The target was a bacterial GmrSD restriction endonuclease domain-containing protein.

Target sequence: PLTKSMITWWAYNFKEQGLMSLETTIEIEHIYAKNRFDKEHSLSSREKVESLGNKAILEKRINIRASDYRFEDKKKYYNGYDTKRGHKDGTKVNELISIAAKQNDFNESDILARYNQIINSLVDFLRDNELLR

Starting nanobody: EVQLVESGGGLVQPGGSLRLSCAASGSISSFRFMAWYRQAPGKGRELVAGILLFLVEIYADSVKGRFTISRDNAKNTLYLQMNSLRPEDTAVYYCAFIELRIFRRNYNVYWGQGTLVTVSS

Modelled complex:
Amino acid sequence: PLTKSMITWWAYNFKEQGLMSLETTIEIEHIYAKNRFDKEHSLSSREKVESLGNKAILEKRINIRASDYRFEDKKKYYNGYDTKRGHKDGTKVNELISIAAKQNDFNESDILARYNQIINSLVDFLRDNELLR
Amino acid sequence: EVQLVESGGGLVQPGGSLRLSCAASGSISSFRFMAWYRQAPGKGRELVAGILLFLVEIYADSVKGRFTISRDNAKNTLYLQMNSLRPEDTAVYYCAFIELRIFRRNYNVYWGQGTLVTVSS
């Protein structure tokens, strides 16, 4: 509950994030998939998989499609894609769209950087509201 | 709606110690920032110590090394252990719990009534 609440707060603090539909079911997305760690051991510890820096909100439909794929494969589902039956919409989570546009992978350095961005945003929020003086 | 009640203040000599408690009327497990502030006579309220996301402790420079913030989620209580007290620590101490809303500028702050700490010979 704290984790989901915190990453929701972060998502709505990202530039120009619109309100998501009340009918949209939201899940916790592991940007670096749990299964990837089990297979590749490319993070320094399992705790990094569960870091706030690795978790985002994501529409349930898209979370299911993105599955436990590597980030380079998840990008298709974040961005949306065409099928014979029509277009499948990507996420409305602006941060994930931005990450997908900027990079081909999402690794430990990205997890650490994003964690720090989230923490610094909270600190800035407290400062801006005069709760740190 | 959460109500906060501070206790543990009093008169103490320089160099002494006090432990402040802030009992909450409900669960504290969802608050993103829990903190102690103080206000000396004729001065503005200032942050003393805070816990961000139950992980990151923040201290005013004037109290680092002397004060320790902690919490007990089972008792819904925030603590401030104050050691090596000085006359300039004399103030009314308040606890505050900050509830963040979805939007960045939207939040609630719950304040206690305050507890007086006097450090004097």
């Amino acid at each position: 509950p704290l984790t989901k609440s915190m990453i929701t707060w972060w998502a709505y603090n990202f530039k120009e994030q619109g309100l998501m539909s009340l009918e949209t079911t939201i899940e916790i997305e592991h940007i670096y998939a749990k299964n990837r760690f089990d297979k590749e051991h490319s993070l320094s510890s399992r705790e990094k998989v569960e870091s706030l820096g690795n978790k985002a909100i994501l529409e349930k439909r898209i979370n299911i499609r993105a599955s436990d794929y590597r980030f380079e494969d998840k990008k298709k589902y974040y961005n949306g894609y065409d099928t014979k039956r029509g277009h499948k919409d990507g996420t409305k989570v602006n941060e994930l769209i931005s990450i997908a546009a900027k990079q081909n992978d999402f690794n430990e350095s990205d997890i650490l950087a994003r964690y720090n961005q989230i923490i610094n945003s909270l600190v800035d929020f407290l400062r801006d509201n005069e709760l740190l003086r | 709606e959460v109500q906060l009640v501070e206790s543990g203040g009093g008169l103490v000599q320089p160099g002494g110690s006090l432990r402040l408690s802030c009992a909450a009327s409900g669960s504290i497990s969802s608050f993103r920032f829990m903190a102690w502030y103080r206000q000396a006579p004729g001065k503005g309220r200032e942050l003393v110590a805070g816990i961000l996301l139950f992980l990151v402790e923040i201290y005013a420079d004037s109290v680092k090394g002397r004060f320790t913030i902690s919490r007990d989620n089972a008792k819904n209580t925030l603590y401030l252990q104050m050691n090596s007290l000085r006359p300039e620590d004399t103030a009314v101490y308040y606890c505050a719990f900050i509830e963040l809303r979805i939007f960045r500028r939207n939040y609630n702050v719950y304040w206690g009534q305050g507890t007086l700490v006097t450090v004097s010979s």

Every structure and effect on binding here is a prediction model's presumably reasonable guess, not a measurement.

## Mutant 1

The nanobody, numbered sequentially like the target, received F33->K in CDR1, F54->W in CDR2 and R104->I in CDR3. It ranked far worse than the starting design, which remained the template, meaning the best design so far.

Binder F33 had rested against target L126 and L132, and F54 against target L2, while R104 had no stable partner. The mutant could not be placed reliably. Putting a charged lysine against two leucines was a plausible cause, though any of the substitutions could have contributed.

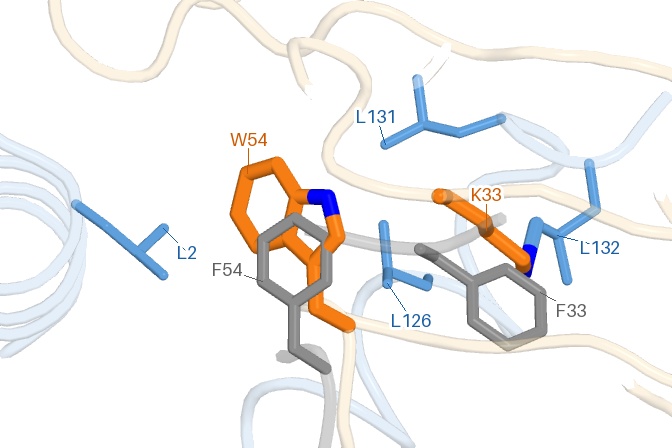
F33->K and F54->W near target L2, L126 and L132, with old side chains gray, new ones orange and target residues blue. Each close-up shows one of several predicted models, with close polar atoms joined by dashes; the text follows the consensus of the predictions, so the two can differ.

## Mutant 2

Two CDR3 substitutions, I102->L and Y107->T, made the nanobody far less likely to bind, by the model. In the template, I102 touched target Y12, and Y107 lay across target F125, N129 and L131. Threonine may have been too short and polar to cover that patch, but there was no dependable pose to check this against.

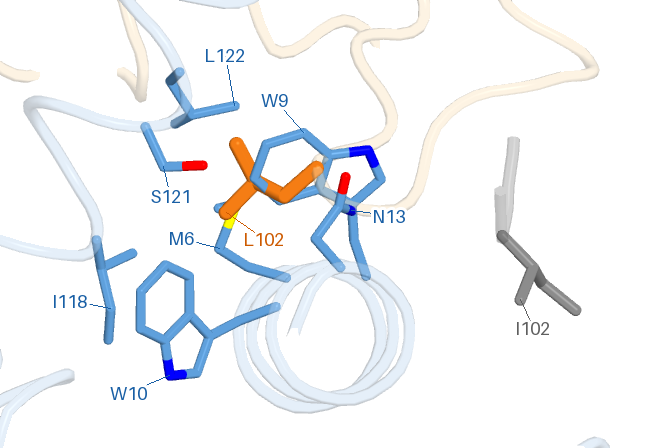
I102->L, overlaid on the template's pose, near target M6, W9, W10 and N13.

## Mutant 3

With L52->M in CDR2 and Y107->F in CDR3, the design ranked worse. Binder L52 had contacted target L122. Both substitutions were conservative: methionine is a more flexible hydrophobic residue, and phenylalanine keeps the ring that had met target F125. Even so, the binding position became uncertain, and the old contacts did not explain why.

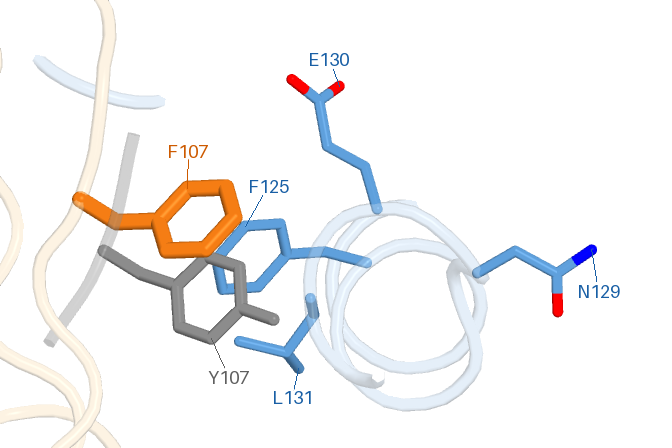
Y107->F beside target F125, N129 and L131.

## Mutant 4

Pairing F103->L with Y107->E, both in CDR3, gave a far worse ranking. The first shrank the side chain that had reached target L19, and the second put a carboxylate where tyrosine had covered target F125 and L131. Burying a charge there would probably be costly, although no trustworthy pose emerged to show it.

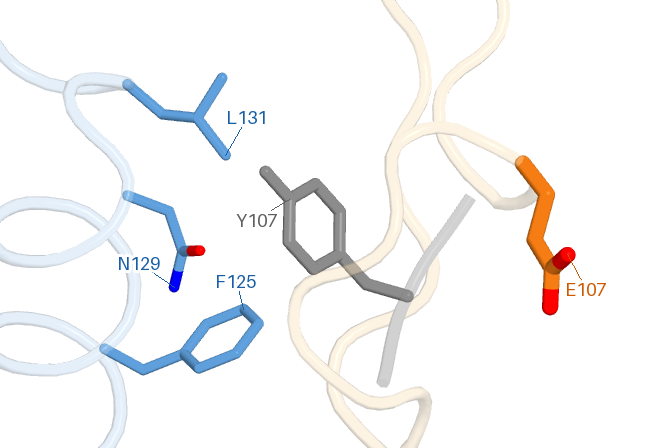
Y107->E, overlaid on the template's pose, with target F125, N129 and L131.

## Mutant 5

I58->E in CDR2 was combined with Y107->E, and the model judged binding far less likely. Binder I58 had only grazed target L132, so both glutamates replaced residues facing nonpolar surface. Again the nanobody had no well-defined placement. The repeat cast suspicion on Y107->E, though it had not been tested alone.

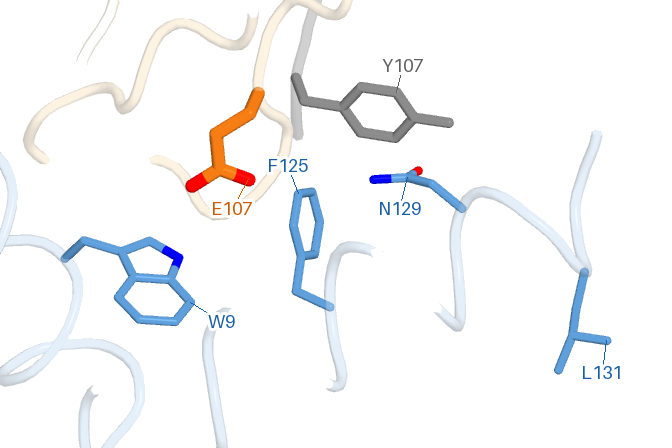
Y107->E near target W9, F125, N129 and L131.

## Mutant 6

The mutant carrying I58->T in CDR2 and R104->E in CDR3 ranked far worse. It lost its reliable pose even though binder I58 had made only a marginal contact and R104 no consistent one. The contacts did not account for this. Reversing a charge might have altered the loop's shape or its electrostatics.

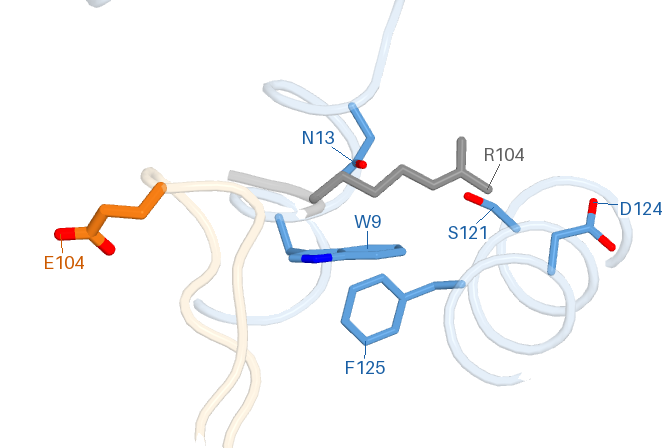
R104->E, overlaid on the template's pose, near target W9, N13, D124 and F125.

## Mutant 7

R32->V in CDR1 and I102->V in CDR3 together ranked far better, and this mutant became the template.

Binder R32 had hydrogen-bonded to target S5. Valine gave up that bond and settled against target L2, M6 and L122. Meanwhile, binder V102 kept the contact with target Y12 and added T8, and binder V109 picked up target L131. A compact nonpolar residue probably suited the leucine and methionine cluster better than a long, charged arginine, but the gain belonged to the pair.

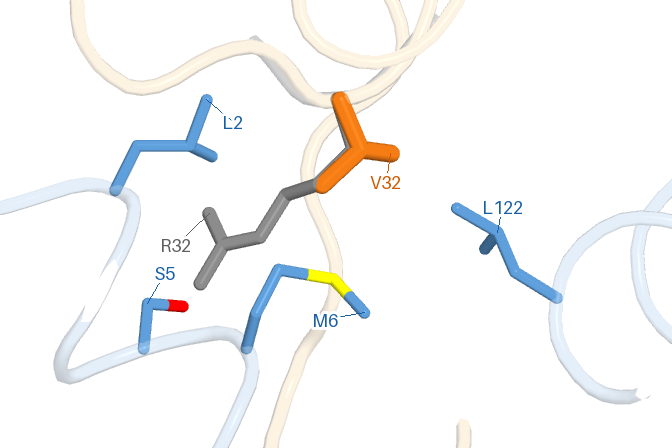
R32->V among target L2, S5, M6 and L122.

## Mutant 8

V32->I in CDR1 with L53->V in CDR2 left the ranking essentially unchanged, so the template was kept. Binder I32 still met target L2 and M6 but no longer L122. Binder V53 retained target M6 and traded L122 for I119.

Elsewhere, binder L100 lost target L122, V109 lost target L131, and R105 lost a hydrogen bond to target N13. These shifts either mattered little or offset one another.

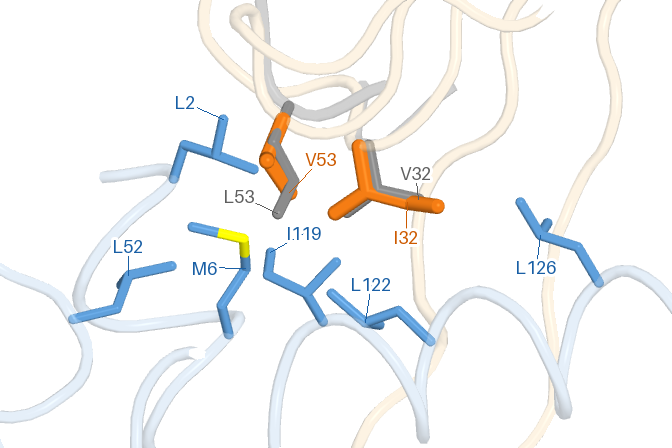
L53->V and V32->I near target L2, M6, I119 and L122.

## Mutant 9

This mutant combined L53->V in CDR2 with R105->N and Y107->L in CDR3. It was more likely to bind, by the model, and all three substitutions were carried forward.

Binder L107 gave up the tyrosine's hydrogen bond to target N129 and its contact with L131, lying instead against target F125, L126 and N129. Binder N105 hydrogen-bonded to target W9, whereas the arginine had bonded to target N13. Binder V53 kept target M6 but not L122.

The wider interface adjusted too. Binder I58, I98 and V102 gained target L132, L131 and S5, respectively, while framework L47 let go of target L132 and R133, and binder L100 left target L122. Leucine may have fitted the hydrophobic helix face well. At the least, binder position 107 did not need an aromatic ring in this setting.

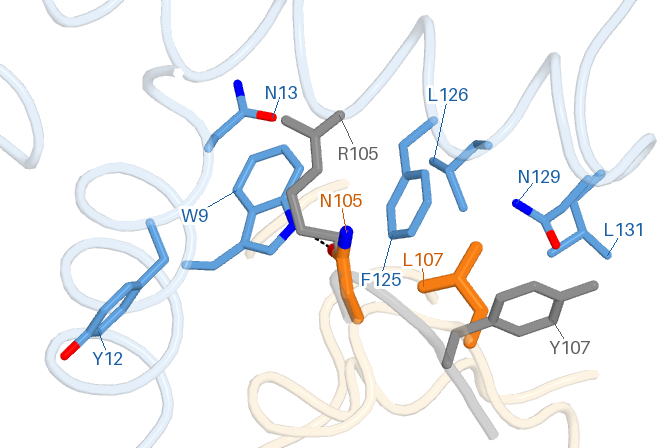
Y107->L and R105->N with target W9, N13, F125, L126 and N129.

## Mutant 10

Introducing V32->W in CDR1 and F54->I in CDR2 made the design rank worse than the new template. Binder V32 had touched target L2 and L122, whereas tryptophan turned toward target L122, F125 and L126, and binder L107 lost its contact with L126. Binder I54 only brushed target L2, which the phenylalanine had covered. The large indole may have competed with CDR3 for space while L2 was left more exposed.

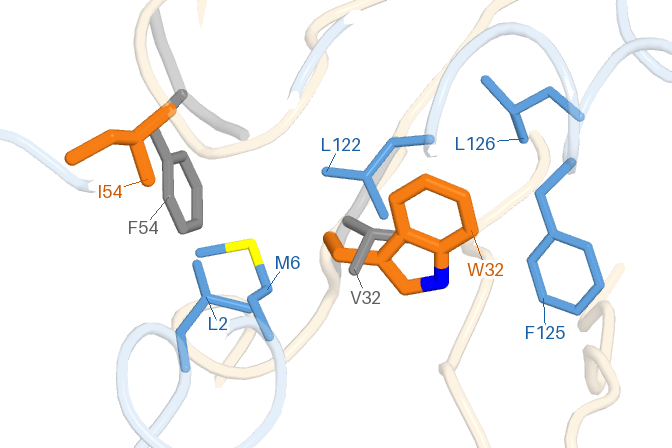
V32->W and F54->I near target L2, L122, F125 and L126.

## Mutant 11

F54->W in CDR2 plus L107->I in CDR3 made binding far less likely, according to the model. Binder W54 still contacted target L2, and I107 kept target F125 and N129 but missed L126. Binder I58 and V102 lost target L132 and W9, respectively, although V53 gained target I119 and L100 gained target M6.

Isoleucine branches closer to the backbone than leucine and may have fitted less well, but these modest changes did not fully explain so large a drop.

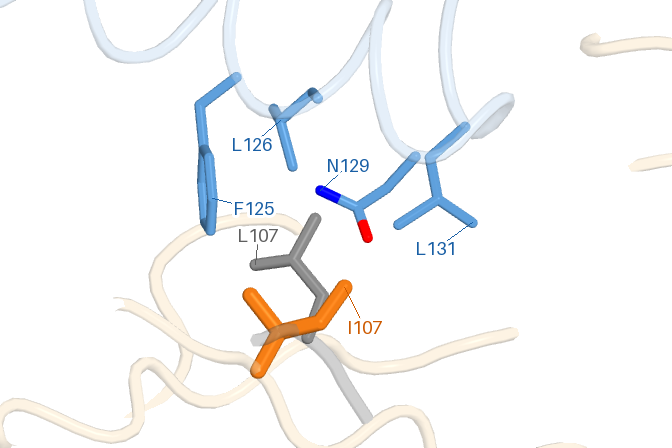
L107->I beside target F125, L126 and N129.

## Mutant 12

After S30->A in CDR1 and L100->S in CDR3, the nanobody ranked far worse. Binder position 30 skimmed target L2 both before and after. Binder L100, however, had sat against target W9 and F125, and serine hardly reached W9. Nearby, binder V102 also lost target S5 and W9. The likelier cause was the removal of a hydrophobic side chain that bridged two aromatic rings.

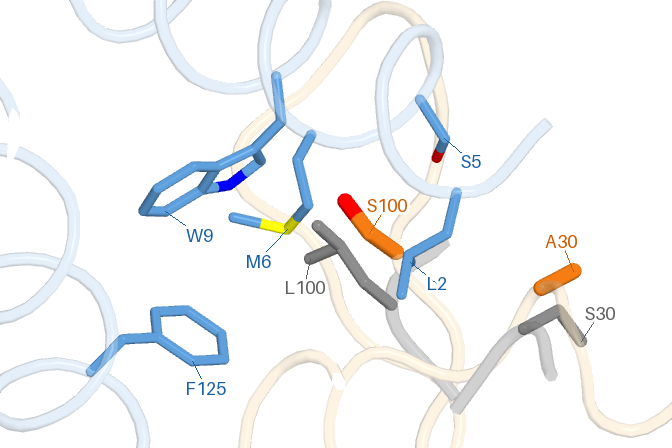
L100->S and S30->A with target L2, S5, W9 and F125.

## Mutant 13

The CDR3 substitutions L100->Y and L107->A left the design far less likely to bind, by the model. Binder Y100 preserved the contacts with target W9 and F125 and even hydrogen-bonded to W9. Binder A107 reached only target F125, giving up L126 and N129, and binder V102 came away from target S5 and T8. The added hydrogen bond apparently could not make up for the lost packing.

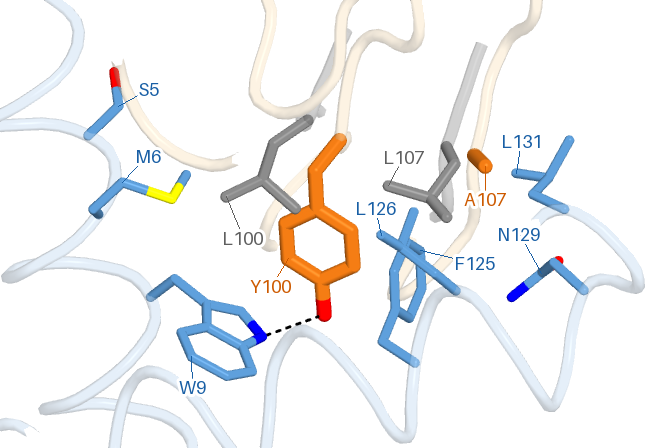
L100->Y and L107->A near target W9, F125, L126 and N129.

## Mutant 14

V32->F, L55->K and L107->D changed one residue in each CDR, and the result ranked worse. Binder F32 left target L2 for F125 and L126 while keeping L122, much as tryptophan had. Binder K55 formed a salt bridge with target E47 from a previously unengaged position, but D107 made no lasting contact.

Binder V53 and L100 gained hydrophobic contacts, while binder F33 lost target L132 and binder L52 lost target L122. The salt bridge was presumably outweighed by the aspartate's poor match to a nonpolar patch, the bulk at position 32, or both.

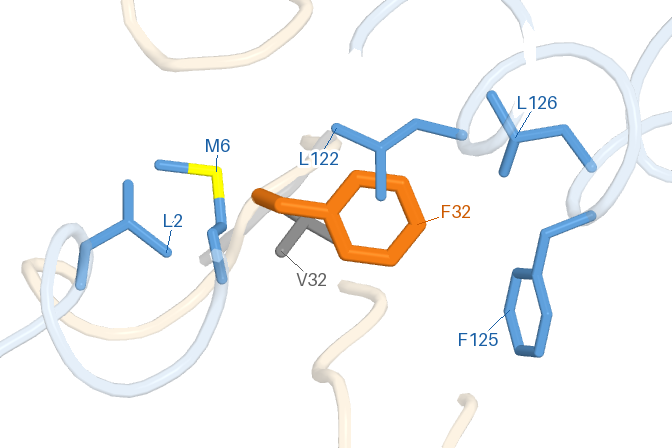
V32->F among target L2, L122, F125 and L126.

## Mutant 15

Two CDR2 substitutions, F54->D and V56->I, produced a design that ranked better and took over as the template. Binder D54 exchanged the phenylalanine's contact with target L2 for a hydrogen bond to target Y115. Binder V56 had been only just within reach of that tyrosine, while the longer isoleucine rested on target I119.

A carboxylate is a good acceptor for a tyrosine hydroxyl, so this aspartate had a polar partner of the kind D107 had lacked. Either new contact, or both, could have driven the gain.

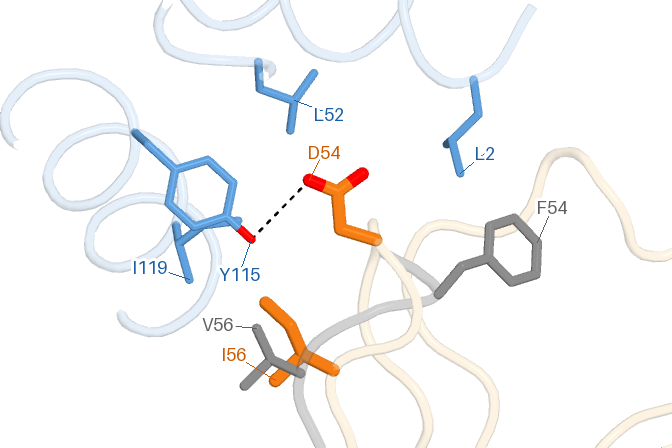
F54->D and V56->I with target L2, Y115 and I119.

## Mutant 16

Combining V32->M in CDR1 with N105->W and V109->W in CDR3 gave a far worse ranking, and the template stood. Binder M32 touched target M6 and L126 in place of L122. Binder W105 lost the hydrogen bond to target W9 and merely grazed F125, and W109 no longer held target L131. New contacts from binder L47 and L100 did not rescue the design. The tryptophans were probably too large for sites that smaller residues had served.

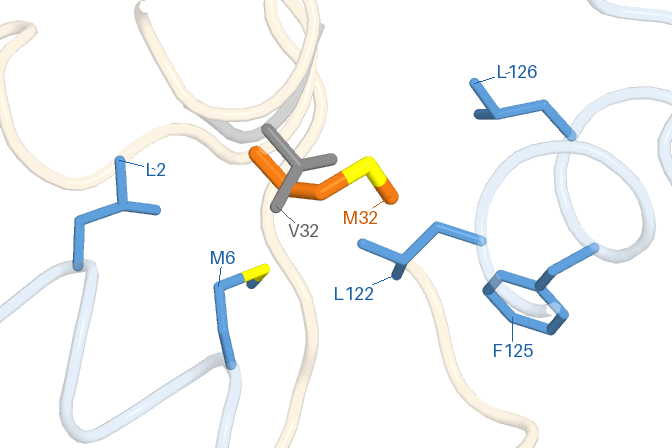
V32->M near target M6, L122 and L126.

## What the predictions favored

The best design was mutant 15, which ranked far better than the start and had a confidently predicted interface. It carried R32->V, L53->V, F54->D, V56->I, I102->V, R105->N and Y107->L.

Final sequence: EVQLVESGGGLVQPGGSLRLSCAASGSISSFVFMAWYRQAPGKGRELVAGILVDLIEIYADSVKGRFTISRDNAKNTLYLQMNSLRPEDTAVYYCAFIELRVFRNNLNVYWGQGTLVTVSS

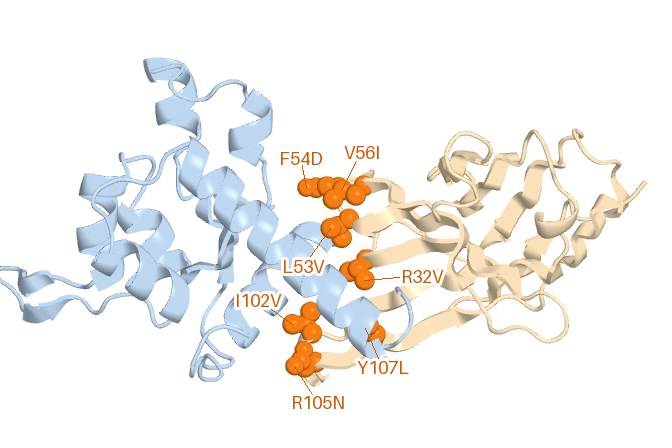
The whole final complex, with the target pale blue, the binder pale orange and side chains that differ from the start as orange spheres.

The predictions favored covering the target's hydrophobic helices mostly with small and medium aliphatic side chains. Binder V32, L52 and V53 gathered around target L122, with V53 also reaching target L2 and M6, and I56 covering target I119. In CDR3, L100 bridged target W9 and F125, V102 met target S5, T8 and W9, and L107 spanned target F125, L126 and N129.

Aromatic residues had specific places: binder F33 on target L126 and L132, F103 on target Y12, and framework Y37 on target L131, where it also hydrogen-bonded to the backbone. Binder I98 and V109 shared that same loop leucine. Polar residues were favored where they had partners, as with binder D54 and target Y115, or binder N105 and target W9.

The model disfavored designs with large side chains at binder position 32, lysine at 33, serine at 100, small or acidic residues at 107, or tryptophan at 54, 105 or 109. Since every mutant changed several residues, these were trends across combinations. Overall, they favored a close nonpolar fit over extra bulk, and over polar bonds gained at the expense of packing.